Side-chain choices in a minibinder against an Amycolatopsis DUF2199 protein

A binder at this site has to cover nonpolar side chains on a set of strands while accommodating the backbone groups and charged residues around them. The site belongs to a DUF2199 domain-containing protein from Amycolatopsis, and the binder was a 79-residue minibinder.

Target sequence: MPETITCYCCGKTLPADNLVWNFVWPDEIAALSALGRKRTLKFSSDSFLFSRNHGAAIRVILPIELENGRTSTLGVWLGLAPEDGQRVNDAARAGGDAWVGFTFGGYLLNEVRPWDTYFAELTVVAFEDWGVPRVTESTSPVVQRLLTEPQPVDPFLRERIHDSTPKPKPP

Starting binder sequence: PPPFGPFPYTKKDALTFLDALAYAHFSAEVAERIIAAVGDDAEVERVMDEFGLTDHERDIARAIADTMHEYRQDPDGAQ

The predicted pose of the binder on its target:
């Protein structure tokens, strides 16, 4: 039976070994109304977005180690430079085995509170046929720390759980 | 609001990425057929019927085909 993690602020629990959080949208898109998103996004799927006014975004995984020995995986959005689009196209046409080991860069499109991560430069690598790429490096000192040092559990959970749950009642 | 990174995307850049989306979501044969059918809605529907695409796959195929068609008609690719 898997362990659970409990938020000290609200008491909500999560499975300790299954800490997967996906940002639905890049922050700029999340700030729009539902109608604004429909007008802006020419294409959207679970892993790819395209906007006339913003360009292309790809879902990638940001792994975050926690001080309790667990790893959380955050599905975040990476903004893709147009010149890397040709490299992505070449890999896609070659098939899923060409995707393994494919390395590219971009910009992190989510602020992962409590950290200042927005627009950090990322390097990502795909490890599986058509697998979601994983962040492996960053020029951002904040993101580099997230990749290399365990983070406090309670502040991390508070930002993830409280944004999606009712506010706790006063004691 | 800033773009997702270096910008702008030219018409060619957009079409290149949309082409990649077809190959990312479908087999090479289906992707080729959908791209070849861009601009002909009846042919896009015929391709989807021929390959037995699910409703979800059809939504993706239509979105790609429609967006590629819009870009092919647009001299600048943006407003």
């Amino acid at each position: 039976m898997p362990e659970t993690i409990t938020c000290y602020c609200c008491g909500k629990t999560l499975p300790a070994d299954n800490l997967v959080w996906n940002f639905v949208w890049p922050d700029e898109i999340a700030a729009l109304s539902a109608l604004g998103r429909k007008r802006t996004l020419k294409f959207s799927s679970d892993s790819f977005l395209f906007s006339r006014n913003h360009g292309a975004a790809i879902r990638v995984i940001l792994p975050i180690e926690l001080e309790n020995g667990r790893t959380s995986t955050l599905g975040v959005w990476l903004g893709l430079a147009p010149e890397d689009g040709q490299r992505v196209n070449d890999a896609a046409r070659a098939g899923g085995d060409a995707w393994v080991g494919f390395t590219f860069g971009g910009y992190l499109l989510n602020e992962v509170r409590p950290w200042d991560t927005y627009f950090a430069e990322l390097t990502v690598v795909a490890f599986e046929d058509w697998g979601v790429p994983r962040v492996t490096e960053s020029t951002s000192p904040v993101v580099q720390r997230l990749l290399t040092e365990p983070q406090p559990v309670d502040p991390f959970l508070r930002e993830r759980i409280h944004d999606s749950t009712p506010k706790p009642k006063p004691p | 609001p800033p773009p997702f990174g270096p910008f702008p995307y030219t018409k060619k850049d957009a079409l290149t990425f949309l082409d990649a989306l077809a190959y990312a979501h479908f087999s090479a044969e289906v992707a080729e057929r959908i791209i070849a059918a861009v601009g002909d809605d009846a042919e896009v529907e015929r391709v989807m019927d021929e390959f037995g695409l699910t409703d979800h796959e059809r939504d993706i195929a239509r979105a790609i085909a429609d967006t590629m068609h819009e870009y092919r008609q647009d001299p600048d690719g943006a407003q």

At the start, the binder's N-terminal loop lay against target residues including H54, G55 and A81. Its first helix ran across the target's F48 and F50 and alongside N89 and R93, while its fourth helix met the target's K42 and F43. All structures and binding effects here came from computation, not experiment. Each mutant was made from the running best, initially the starting design, and compared with it.

1. For F4Y, binding was expected to be far weaker than the running best's. In the binder's loop, F4 had nestled among target residues including P26, I29, A57 and L109, with a backbone hydrogen bond to H54. The mutant could not be placed reliably, but this largely nonpolar pocket plausibly had no room or partner for an added hydroxyl.

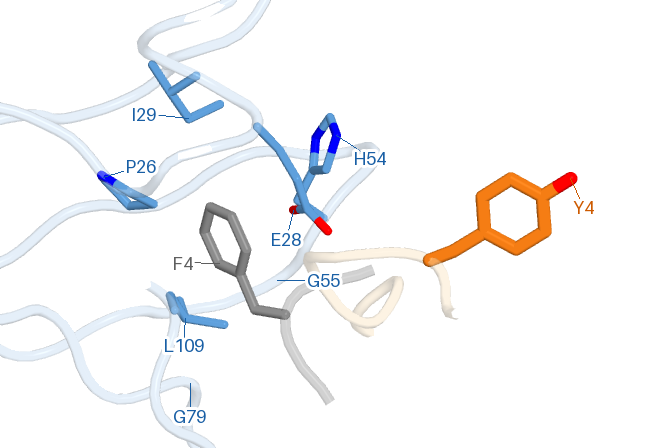
F4Y laid onto the earlier pose, with the old side chain gray, the new one orange and target residues, including P26, I29, H54 and L109, blue. The close-ups each come from a single predicted structure, whose polar contacts are dashed; the discussion ignores those that don't recur across predictions.

2. Next came Y23A, predicted to reduce binding sharply. Y23, on the binder's first helix, had rested against the target's A92 and R93. No dependable pose emerged with alanine, whose methyl group was probably too short to cover that surface.

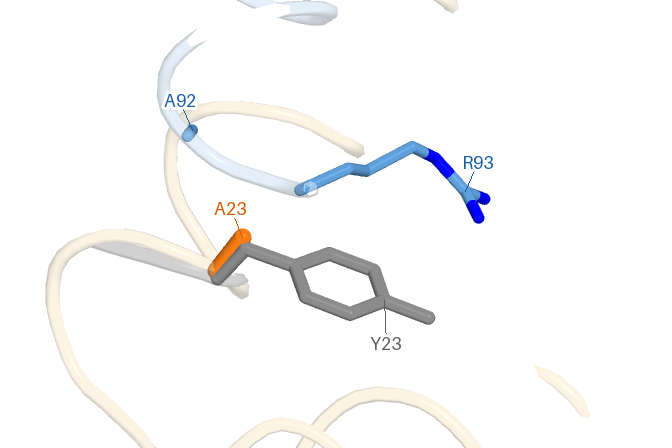
Y23A laid onto the earlier pose, beside target A92 and R93.

3. Computed affinity following D13K turned out much lower. The binder's D13, in the first helix, had touched the target's P82, and the mutant's placement was uncertain. The mutation reversed a charge, but D13 had no salt bridge to the target, so its contacts did not explain the loss.

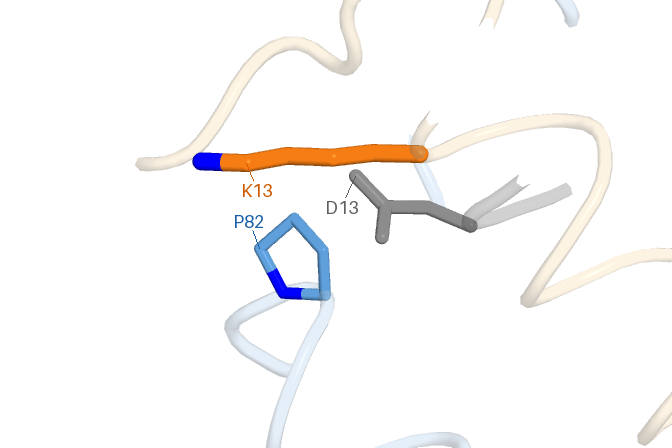
D13K beside target P82.

4. Once H25M was made, the modelled binder gripped more loosely than the running best. H25, on the first helix, had leaned on the target's F43 and F48, whereas methionine found no lasting contact. A flat ring may suit this aromatic patch better than a flexible chain, although contacts also shifted elsewhere.

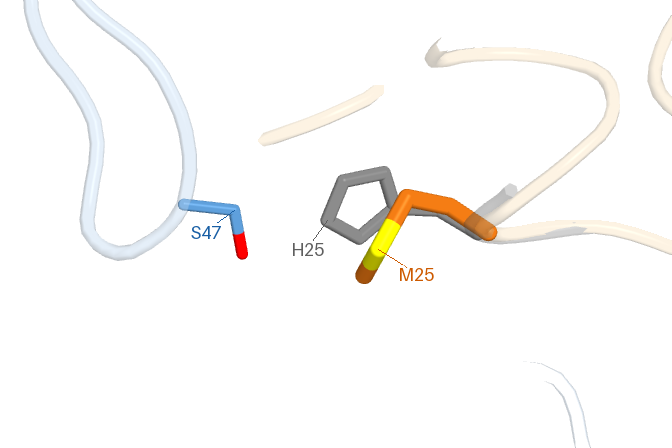
H25M near target S47, with the old binder laid onto the new pose.

5. For T16N, much weaker binding was expected. On the binder's first helix, threonine had packed against the target's Q86 and N89. Asparagine kept the backbone hydrogen bond to N89 and added a hydrogen bond to Q86, but the packing disappeared, as did contact between binder A20 and target V88. The new bond apparently could not repay the loss of close fit.

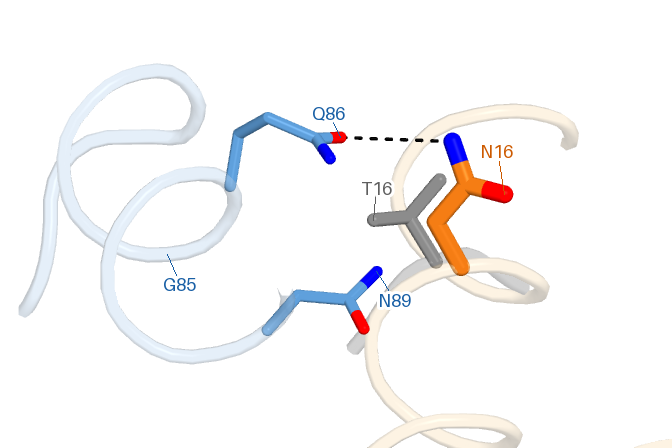
T16N with target G85, Q86 and N89.

6. The prediction for Y23L was a large reduction in binding. Where tyrosine had covered the target's A92 and R93, leucine gave no trustworthy bound arrangement. Taken with Y23A, this suggested that nonpolar character alone was insufficient, perhaps because a broad ring lies better along an arginine.

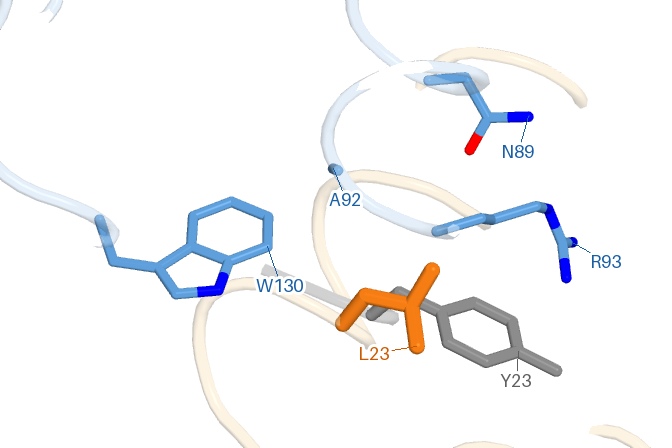
Y23L with target N89, A92, R93 and W130.

7. Predicted affinity following F7K came out higher. In the binder's loop, phenylalanine had lain against the target's N53, H54 and G55. Lysine instead touched the target's P82 and formed a salt bridge with E83. That charge pairing probably offered more than a ring against a fairly polar stretch. This mutant became the running best.

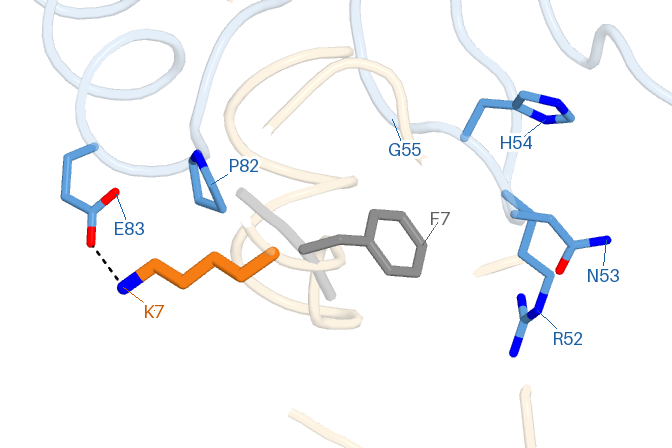
F7K with target N53, H54, G55, P82 and E83.

8. With Y23H added, the binder was predicted to hold the target less tightly than the running best. Histidine preserved the contacts with target A92 and R93, and binder E32 gained a salt bridge to R93. The contacts therefore did not account for the decline, though the smaller, more polar ring may have covered the patch less well.

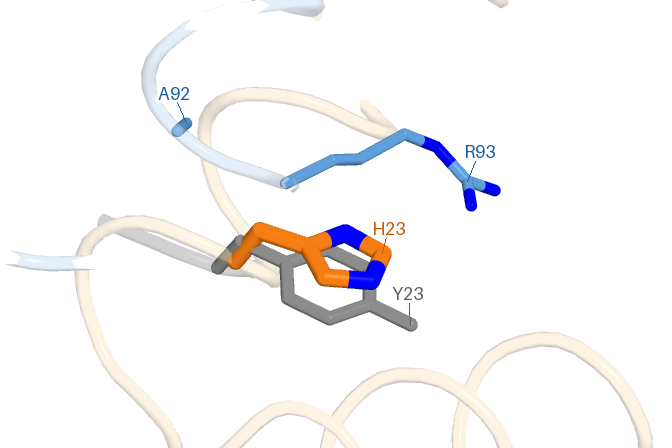
Y23H beside target A92 and R93.

9. For F4N, expected binding was far weaker than the running best's. The mutant had no reliable pose. A small polar amide presumably could not replace the phenyl ring among the target's P26, I29 and L109, and would be costly to take out of water.

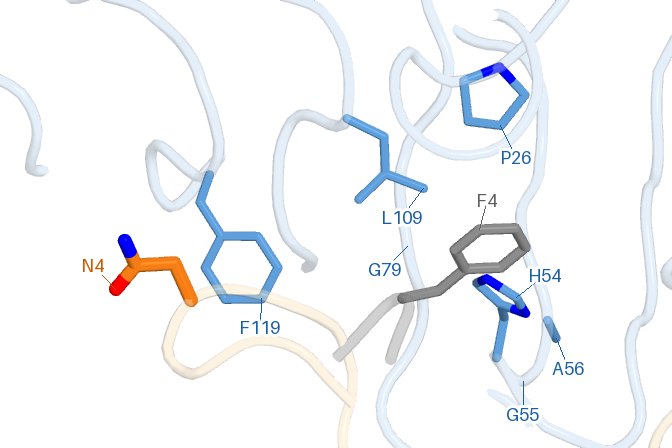
F4N laid onto the earlier pose, with target P26, H54, G55, A56 and L109.

10. L21A was predicted to enhance binding. Alanine still touched the target's F43 and F48, as leucine had, while F17 on the same binder helix gained contacts with target F48 and L49, and binder F4 also reached L49. The smaller side chain may have let the first helix settle closer to the strands. The mutation was carried forward with F7K in the new running best.

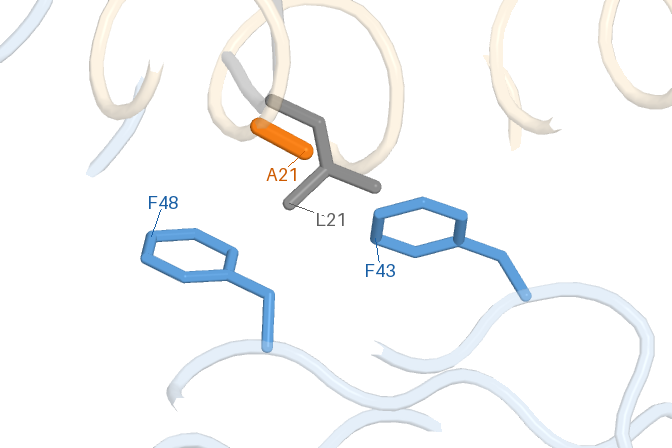
L21A with target F43 and F48.

11. Computed affinity following L18M was essentially unchanged. Either side chain reached from the binder's first helix to the target's F43, consistent with their similar size and nonpolar character. Binder F4 and F17 lost contact with target L49, which suggested that those contacts were not decisive. The running best kept leucine.

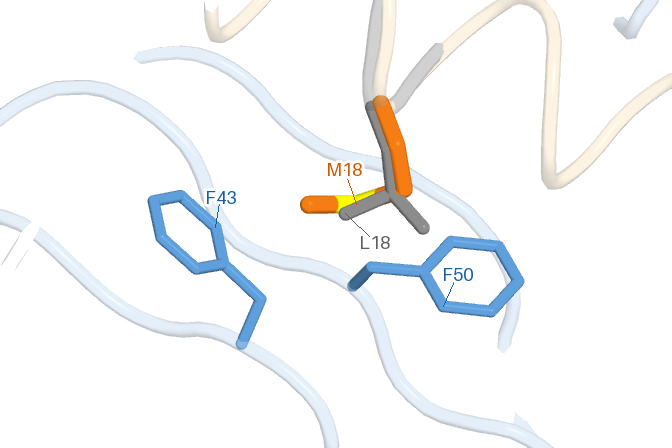
L18M with target F43 and F50.

12. Once F4A was made, the modelled grip was far looser. Alanine maintained neither the packing in the target's pocket nor the backbone hydrogen bond to H54. Binder P3 also left target E28 and H54 for F119, and binder P6 lost target Y107. The phenyl ring thus seemed to anchor the surrounding loop.

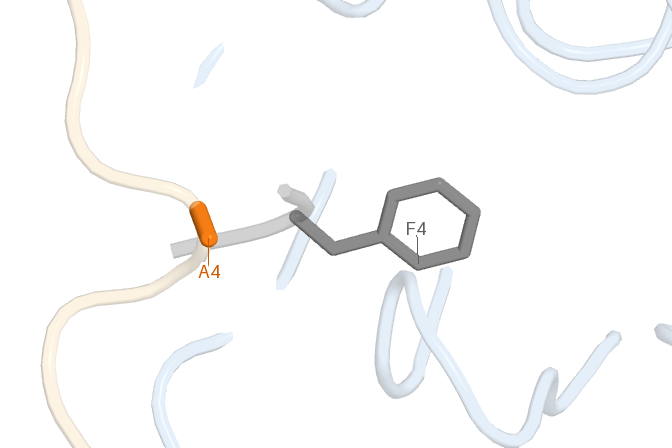
F4A, with the old binder laid onto the new pose.

13. For P3F, binding was expected to be on par with the running best's. Near the tip of the binder's loop, proline had contacted the target's E28 and H54, whereas phenylalanine only grazed N53, H54 and F119. Binder F17 also lost target L49. The ring apparently found little to bury itself against, and the mutation was not kept.

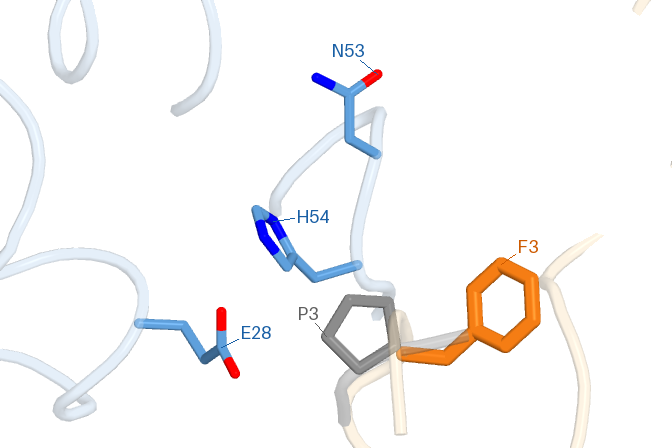
P3F with target E28, N53 and H54.

14. Y71F was predicted to make little difference to binding. Both rings, projecting from the binder's fourth helix, rested on the target's F50. The hydroxyl had made no hydrogen bond to the target, which probably explained why it was dispensable. The running best retained tyrosine.

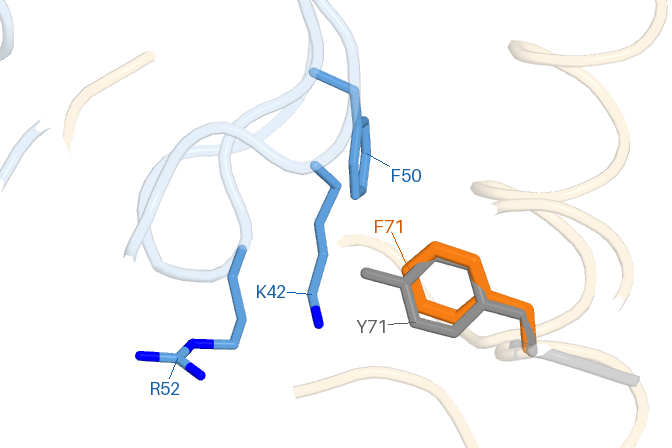
Y71F with target K42, F50 and R52.

15. Modelled affinity following Y9R turned out far lower. The binder's loop residue Y9 had fitted among the target's F50, G55, A56 and L80 to P82, hydrogen bonding to the backbone of L80 and A81. Arginine held no stable contact, and among other shifts binder K7 lost its packing against target P82. Although arginine can donate hydrogen bonds, it seemingly could not reproduce a rigid ring with a well-placed hydroxyl.

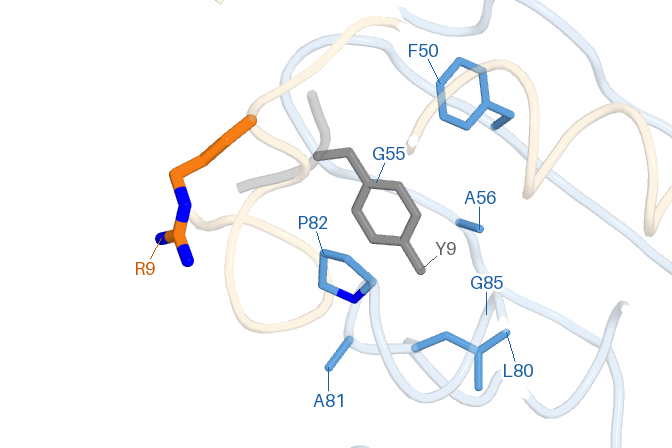
Y9R with target F50, G55, A56, L80, A81 and P82.

16. With P3Q, the binder was predicted to grip about as tightly as the running best. Glutamine merely brushed the target's H54 and F119, while binder P2 took over the contact with target E28. As with P3F, this position appeared to contribute little, and the mutation was not kept.

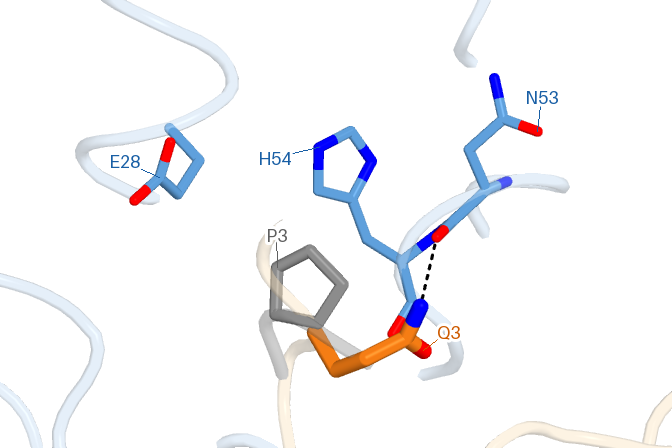
P3Q with target E28, N53 and H54.

The best design overall was F7K/L21A, predicted to bind far better than the start, with a confidently modelled interface.

Final binder sequence: PPPFGPKPYTKKDALTFLDAAAYAHFSAEVAERIIAAVGDDAEVERVMDEFGLTDHERDIARAIADTMHEYRQDPDGAQ

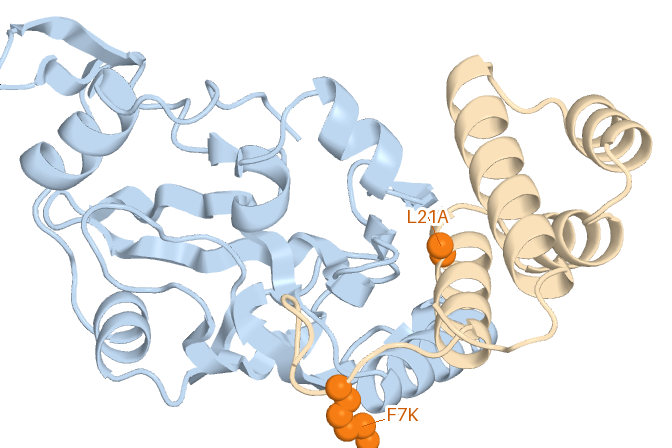
The final complex, with the target pale blue, the binder pale orange and the F7K/L21A side chains as orange spheres.

For this target, the predictions favor three aromatic anchors on the binder: phenylalanine at 4 for the pocket lined by target P26, I29 and L109, tyrosine at 9 for target F50 and the L80 and A81 backbone, and tyrosine at 23 over target A92 and R93. Around them, they favor lysine at 7 to pair with target E83 and a small alanine at 21 facing target F43 and F48. Binder D13, T16 and H25 were each preferred to the one alternative tried, while positions 3, 18 and 71 tolerated their mutations without gain.

The predictions argue against shrinking the anchors or replacing them with nonaromatic side chains, adding a hydroxyl at binder position 4, reversing the charge at 13, or trading close packing at 16 for a hydrogen bond.